# Nanobody substitutions against methylated-DNA--[protein]-cysteine S-methyltransferase

Target, a bacterial methylated-DNA--[protein]-cysteine S-methyltransferase: MRKKRISNDNLDKCLTSSISQIREYFTNQRKTFNIKLEMPMPPFYGKVLKEVRNIPYGEVRSYKDIACKVGSPNAYRATATANAKNMIPIIIPCHRVIGKNGDLGGYGGGLKIKKYLLKMEGVI

Starting nanobody, numbered sequentially along the chain: QVQLQESGGGLVQPGGSLRLSCAASGTSVSRNGMGWYRQAPGKERELVASILGRGYTSYAESVEGRFTISRDNVKNTLYLQMNSLKPEDTAMYYCRDYYYESWGQGTQVTVSS

Co-folded model of the target and the binder:
């Protein structure tokens, strides 16, 4: 187990790479991220977010699709809860998961950002 | 701007089939998300089927297995093939472009008893 902080130089390089990749995403220069993630989560939530991370740029999946993929085909609500607990949006692309029947509609500040990201990726 | 023109509606007996068309201009049906909606008298407009930019399709439970959404990139036209029609399918059907959030004028589908 690591007991000391990474040196400031190494930390600066890791942050610079992550910031650079996010900027490239928003300038349409990057469609995948090469960023190491460590997120301790319950096993089911970890499986859901791993599958969400695998959704390619410009594609979408429903909560049903994800639930089937992780081996719990009737666990739509639990899958939605796991996706909502995503602490690293954009890099883990929760905006690429859509509701039942493919409905993108609704109200709220979260839906506006979701629509923006989906338009940017050419989904809608 | 974006123009969407639906056609192909009409009167049909239960169990019959219709194919709706939505001719589009000012938007790309092959790259943008598109959808079919319907509105029966006294009811809210509801999503029937959608097809997103990379071909991901979704259907309302009430029509799944009976309706098929598709598109023709050359004609820039969205389609809805409706089979095994029921009186409950009677409604005005609308085409929508999700990118510009535009609607067509609608085409009436009436399934007689």
């Amino acid at each position: 187990m690591r007991k000391k902080r990474i040196s400031n130089d190494n930390l600066d390089k890791c942050l610079t790479s992550s910031i650079s990749q996010i900027r490239e995403y928003f300038t349409n220069q990057r469609k995948t991220f090469n960023i190491k993630l460590e997120m301790p989560m319950p096993p089911f939530y970890g499986k859901v977010l791993k599958e969400v991370r695998n959704i390619p740029y410009g594609e979408v999946r429903s909560y049903k699709d994800i639930a089937c993929k992780v081996g719990s085909p009737n666990a739509y609500r639990a899958t939605a809860t796991a996706n909502a607990k995503n602490m690293i949006p954009i890099i883990i692309p929760c905006h690429r998961v859509i509701g039942k029947n493919g409905d993108l509609g609704g109200y709220g500040g979260g839906l506006k950002i979701k629509k923006y990201l989906l338009k940017m990726e050419g989904v809608i | 701007q974006v123009q969407l023109q639906e056609s192909g509606g009409g009167l049909v007996q239960p169990g019959g089939s219709l194919r709706l068309s939505c001719a589009a201009s000012g938007t790309s049906v092959s790259r943008n998300g598109m959808g079919w909606y319907r509105q029966a008298p006294g009811k809210e407009r509801e999503l029937v089927a959608s097809i997103l930019g990379r071909g991901y399709t979704s259907y309302a439970e009430s029509v799944e297995g009976r309706f098929t959404i598709s598109r023709d990139n050359v004609k820039n036209t969205l389609y809805l093939q409706m089979n095994s029609l029921k009186p409950e399918d009677t409604a005005m059907y609308y085409c929508r472009d999700y990118y510009y959030e535009s609607w067509g004028q609608g085409t009436q589908v009436t399934v007689s008893s």

All structures and outcomes here were predicted by computation, and none was measured.

## 1. Positions 31 and 98

Changing the nanobody's R to A at position 31 and Y to R at position 98 brought a predicted loss of binding against the parent, the best design so far. In CDR1, R31 had only grazed target G122, while Y98 in CDR3 had packed against target I124. The candidate had no reliable pose, and neither substitution could be singled out. The starting design remained the parent.

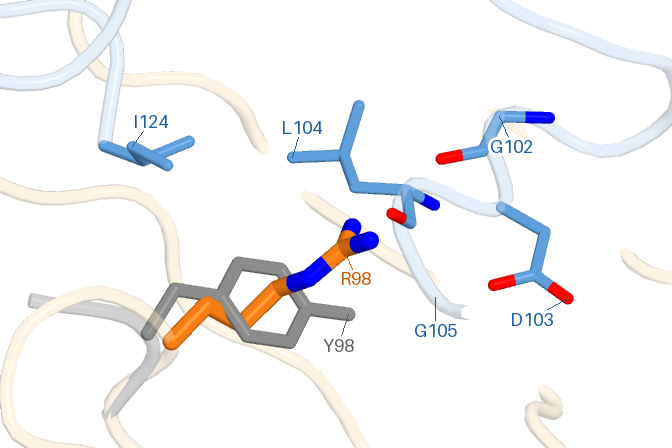
Y to R at position 98, laid onto the parent's pose near target L104 and I124, with the old side chain gray, the new one orange and target residues blue. These views use one predicted model apiece and draw its polar contacts as dashes; the text counts only contacts that most of the models share.

## 2. Position 99

With Y to D at position 99, the prediction was looser binding. Y99 in CDR3 had packed against target K119 and I124 and hydrogen-bonded to K119 through its backbone. Aspartate might seem a natural partner for lysine, but the complex could not be modelled with confidence. The ring's packing probably mattered more than an added charge.

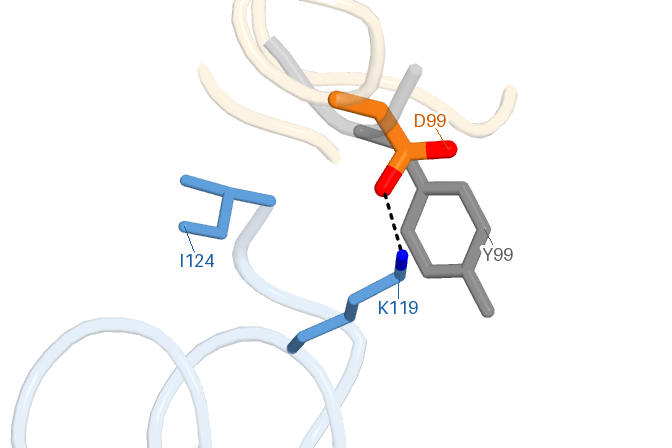
Y to D at position 99, with target K119 and I124.

## 3. Positions 99 and 101

Y to S at position 99, together with E to Y at position 101, seemed to hurt predicted binding. The pair removed both the ring lying against target K119 and I124 and the carboxylate forming a salt bridge with target K115. Either loss could have loosened CDR3 from these helical lysines. No dependable pose emerged, and the parent was kept.

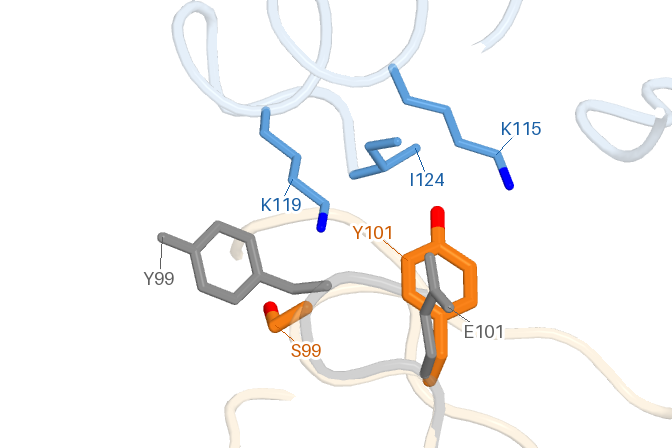
Y to S at position 99 and E to Y at position 101, laid onto the parent's pose with target K115, K119 and I124.

## 4. Position 52

L to I at position 52 likely made a looser binder than the parent, according to the model. L52 in CDR2 had packed against target V60 and V123. Isoleucine is just as hydrophobic, yet its placement was uncertain. It branches closer to the backbone, so I suspect its shape suited this patch less well.

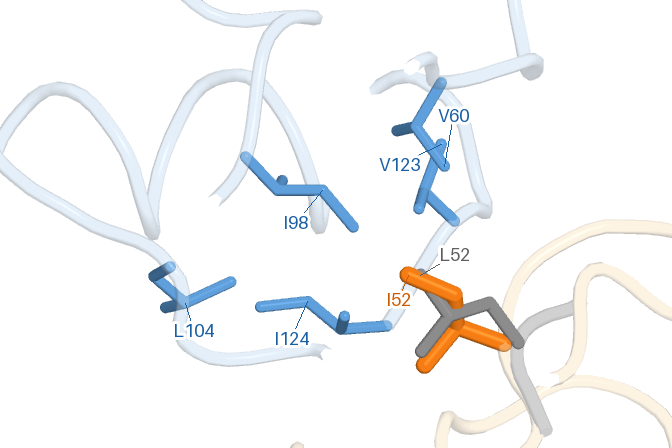
L to I at position 52, among target V60, I98, L104, V123 and I124.

## 5. Positions 30 and 54

For S to G at position 30 with R to T at position 54, the predicted call was reduced binding. S30 in CDR1 had no consistent target contact, whereas R54 in CDR2 had packed on target G58 and formed a salt bridge with E59. Threonine cannot supply that charge, though glycine might also have made CDR1 more flexible. The pose was unreliable, and both were dropped.

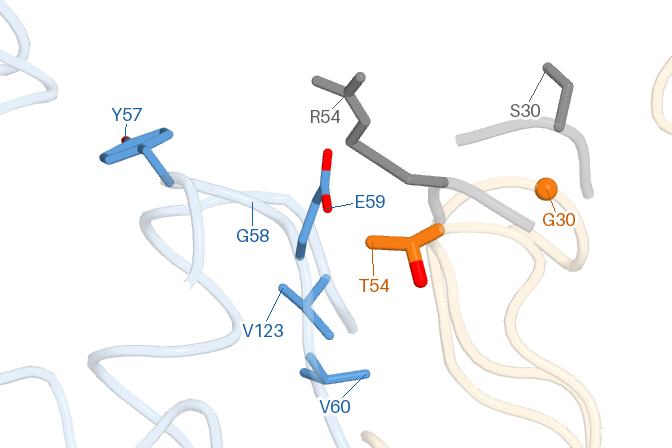
S to G at position 30 and R to T at position 54, with target Y57, G58, E59, V60 and V123.

## 6. Position 56

The computed consequence of Y to K at position 56 was a loss of binding. Y56 in CDR2 had packed on target V60 and I98 while hydrogen-bonding to D65 and the backbone of S62. Lysine could in principle pair with D65, but no convincing pose was found. A flexible chain probably could not replace a flat ring holding a hydroxyl in position.

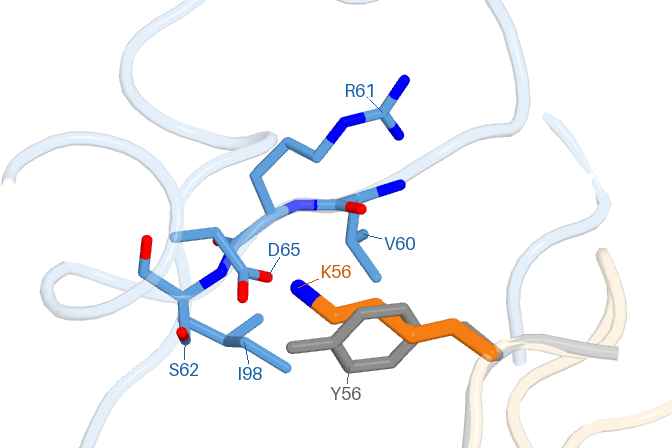
Y to K at position 56, laid onto the parent's pose with target V60, R61, S62, D65 and I98.

## 7. Positions 59 and 99

Introducing Y to F at position 59 and Y to H at position 99 gave tighter predicted binding. Residue 59 in CDR2 merely brushed target N101 before and after. H99 kept the backbone hydrogen bond to target K119 and the packing on K119 and I124, and added a hydrogen bond to the I124 backbone. The binder's framework L47 also gained packing on target G102.

Histidine's compact, polar ring offered a plausible explanation, but the substitutions were not tested separately. Both were carried into the new parent.

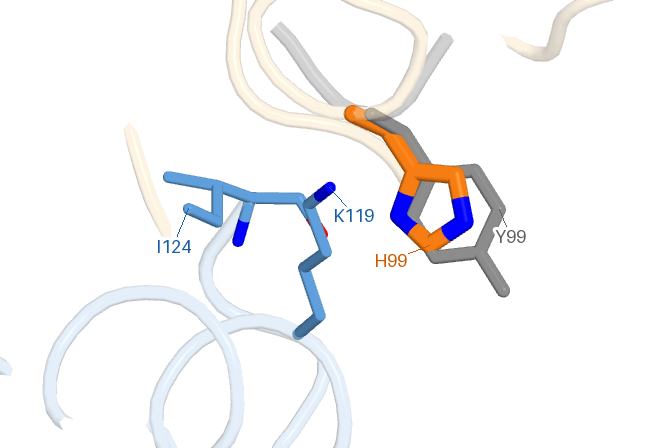
Y to H at position 99, with target K119 and I124.

## 8. Positions 33 and 56

G to M at position 33, combined with Y to W at position 56, appeared to hurt predicted binding badly. G33 in CDR1 had lightly touched target V123 and I124. Y56 had packed on target V60, R61 and I98, with its hydrogen bonds to S62 and D65 intact. Both replacements added bulk, so crowding at either site was possible, but there was no trustworthy pose to check. The parent stayed.

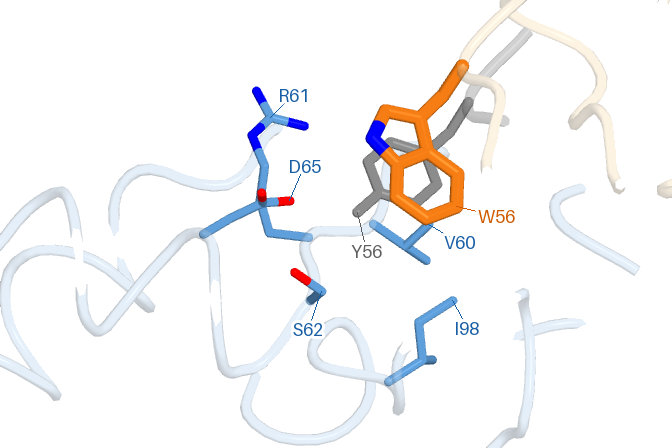
Y to W at position 56, with target V60, R61, S62, D65 and I98.

## 9. Positions 54 and 58

R to T at position 54 with S to K at position 58 likely made a much looser binder, by the calculation. In this parent, R54 sat near the like-charged target K31, and S58 in CDR2 skimmed target I98, N101 and G102. Removing a repulsion might have helped, so those contacts did not readily explain the result. Lysine may have been too long for position 58, though the threonine had also appeared in an earlier predicted loss. The pose was uncertain, and neither was kept.

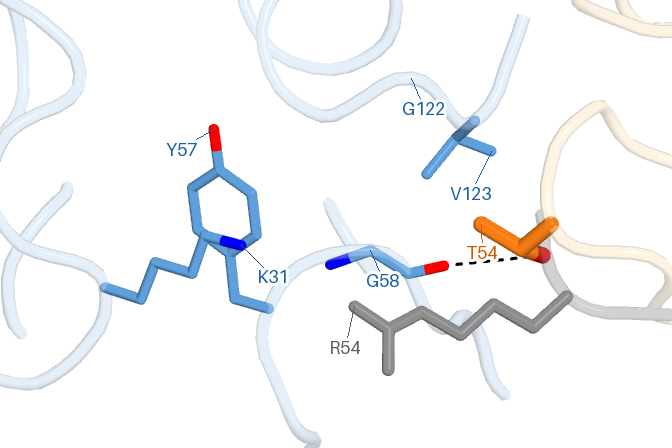
R to T at position 54, with target K31, Y57, G58, G122 and V123.

## 10. Positions 32 and 99

The prediction for N to Y at position 32 with H to K at position 99 was sharply reduced binding. N32 in CDR1 had made only glancing contact with target V123 and I124. Lysine at 99 replaced the ring that packed on target K119 and I124, and could have repelled K119, while tyrosine at 32 added bulk. With no credible pose and both changed at once, the cause stayed open. The pair was discarded.

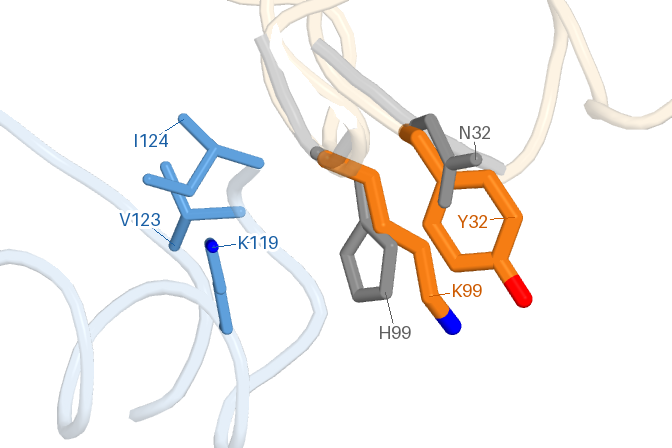
N to Y at position 32 and H to K at position 99, laid onto the parent's pose with target K119, V123 and I124.

## 11. Position 56

Y to R at position 56 resulted in a predicted loss of binding. Arginine has a planar end and can donate hydrogen bonds, but like lysine it yielded no settled pose. Tyrosine's fit against target V60, R61 and I98, with hydrogen bonds to S62 and D65, seemed to need more than a long polar side chain.

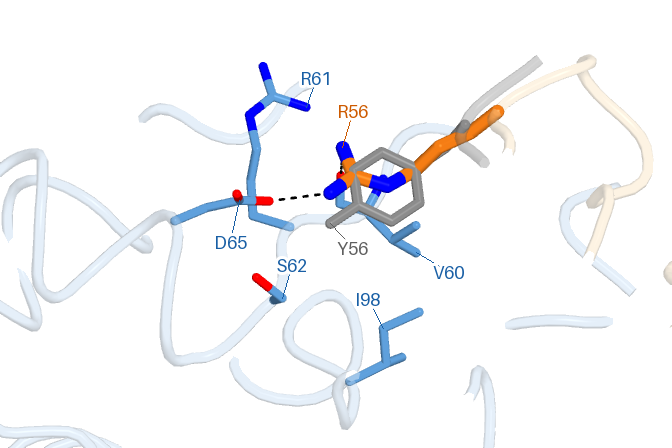
Y to R at position 56, with target V60, R61, S62, D65 and I98.

## 12. Positions 98 and 99

With Y to L at position 98 and H to Y at position 99, the modelled binding was looser. Where Y98 had packed on target I124, leucine only grazed L104, K119 and I124. The restored Y99 kept the packing and the backbone hydrogen bond to target K119, but lacked histidine's bond to the I124 backbone. This was consistent with that bond being useful, although the change at 98 could also have been responsible. The parent kept Y98 and H99.

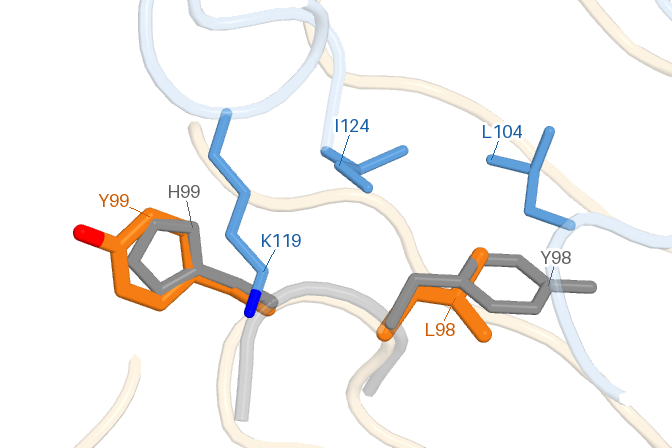
Y to L at position 98 and H to Y at position 99, with target L104, K119 and I124.

## 13. Position 56

On its own, Y to W at position 56 seemed to do great harm to predicted binding. The pose was again unreliable, so tryptophan was enough to cause a large loss without the methionine of candidate 8. Aromatic character alone was evidently insufficient. The larger ring probably fitted poorly against target V60 and I98, and it lacked the hydroxyl for hydrogen bonding to S62 and D65.

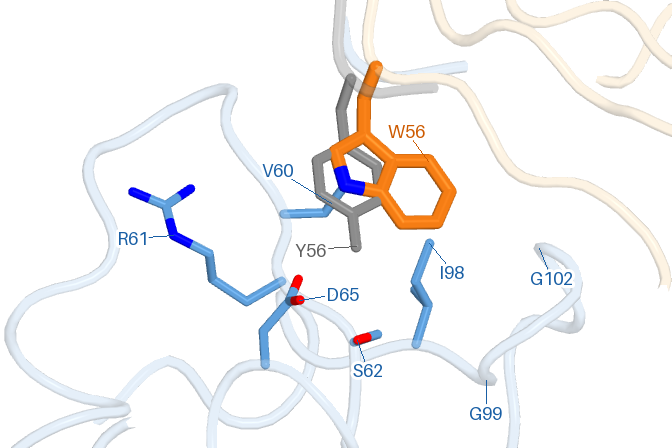
Y to W at position 56, with target V60, R61, S62, D65, I98, G99 and G102.

## 14. Position 98

Y to D at position 98 was computed to make a looser binder than the parent. Y98 had packed on target I124, and the aspartate candidate could not be placed with any certainty. Putting a charge beside a hydrophobic side chain may have been costly, which would also fit the arginine tried in candidate 1.

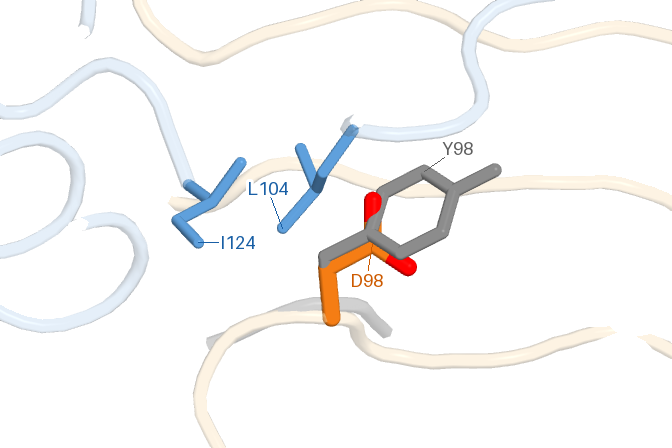
Y to D at position 98, with target L104 and I124.

## 15. Position 52

For L to F at position 52, the predicted call was enhanced binding. In this parent L52 packed only on target V60, whereas phenylalanine reached V60, I98, V123 and I124. The binder's R54 also regained its salt bridge with target E59. The broad ring probably filled a hydrophobic patch that leucine and isoleucine covered incompletely. This candidate became the parent.

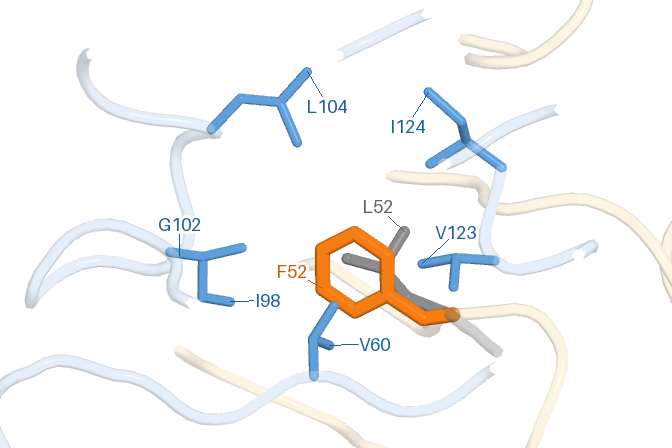
L to F at position 52, among target V60, I98, G102, L104, V123 and I124.

## 16. Positions 52 and 56

F to T at position 52 with Y to N at position 56 led to a large predicted loss. These CDR2 rings had both packed on target V60 and I98, with F52 extending to V123 and I124 and Y56 hydrogen-bonding to S62 and D65. Small polar replacements presumably left that surface poorly covered, though their separate effects were unknown. No firm pose was obtained, and the parent stood.

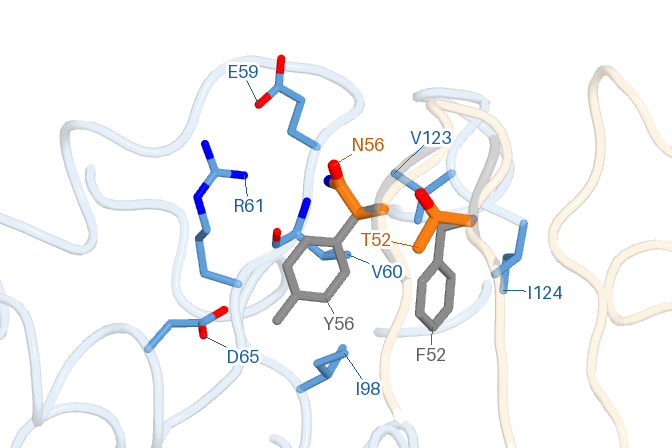
F to T at position 52 and Y to N at position 56, laid onto the parent's pose with target residues including V60, D65, I98, V123 and I124.

## 17. Positions 58 and 98

Introducing S to A at position 58 and Y to S at position 98 tightened the predicted binding. S58 had brushed target I98, N101 and G102, and A58 just as lightly touched K100, N101 and G102. S98 still packed on target I124, so that contact did not require a ring. The contacts did not explain the gain, and neither substitution could be credited alone. Both were kept.

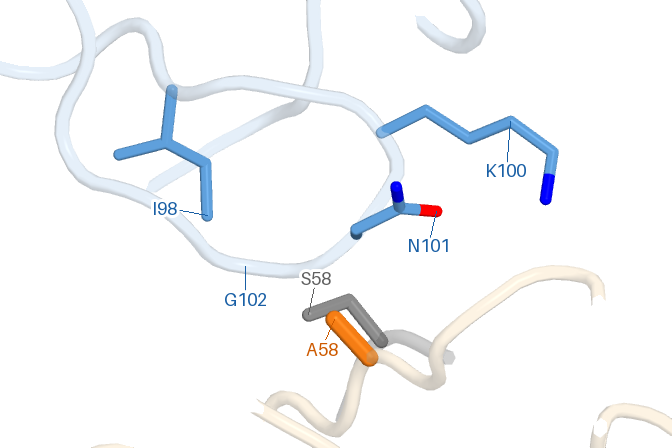
S to A at position 58, with target I98, K100, N101 and G102.

## What the predictions favored for this target

Candidate 17 was the best overall, with a confidently modelled interface and far better predicted binding than the start. It carried F52, A58, F59, S98 and H99.

Final nanobody: QVQLQESGGGLVQPGGSLRLSCAASGTSVSRNGMGWYRQAPGKERELVASIFGRGYTAFAESVEGRFTISRDNVKNTLYLQMNSLKPEDTAMYYCRDSHYESWGQGTQVTVSS

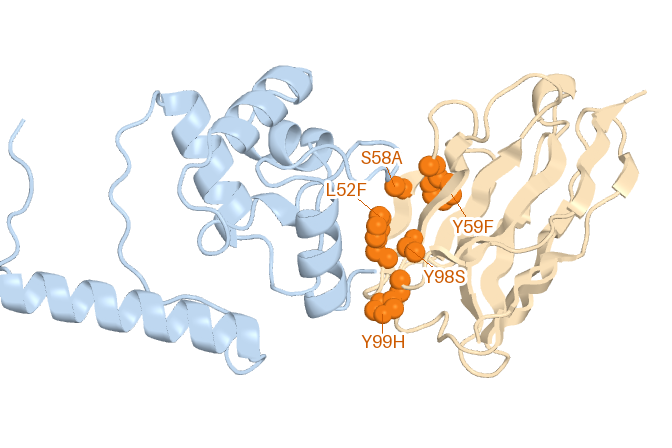
The whole final complex, with the target pale blue, the binder pale orange and the side chains that differ from the start as orange spheres.

The predictions favored aromatic CDR2 side chains over the target's hydrophobic loop residues. Position 52 did best with phenylalanine, spanning target V60, I98, G102, V123 and I124. Position 56 called for tyrosine, combining packing with hydrogen bonds to target S62 and D65. Between them, the binder's G53 made a backbone hydrogen bond to target V123, and R54 paired with target E59.

In CDR3, the favored design had histidine at 99, packing on target K119 and I124 and hydrogen-bonding to the I124 backbone. Binder E101 formed a salt bridge with target K115, although binder R96 lay near that same lysine as an untested like charge. Small, uncharged residues suited positions 58 and 98, on the evidence of a paired change.

The clearest things to avoid, by these predictions, were lysine, arginine or tryptophan at 56, isoleucine at 52, and aspartate at 98 or 99. Bulkier residues at 32, 33 or 58, and the loss of R54 or E101, also accompanied weaker predicted binding, but always alongside another substitution.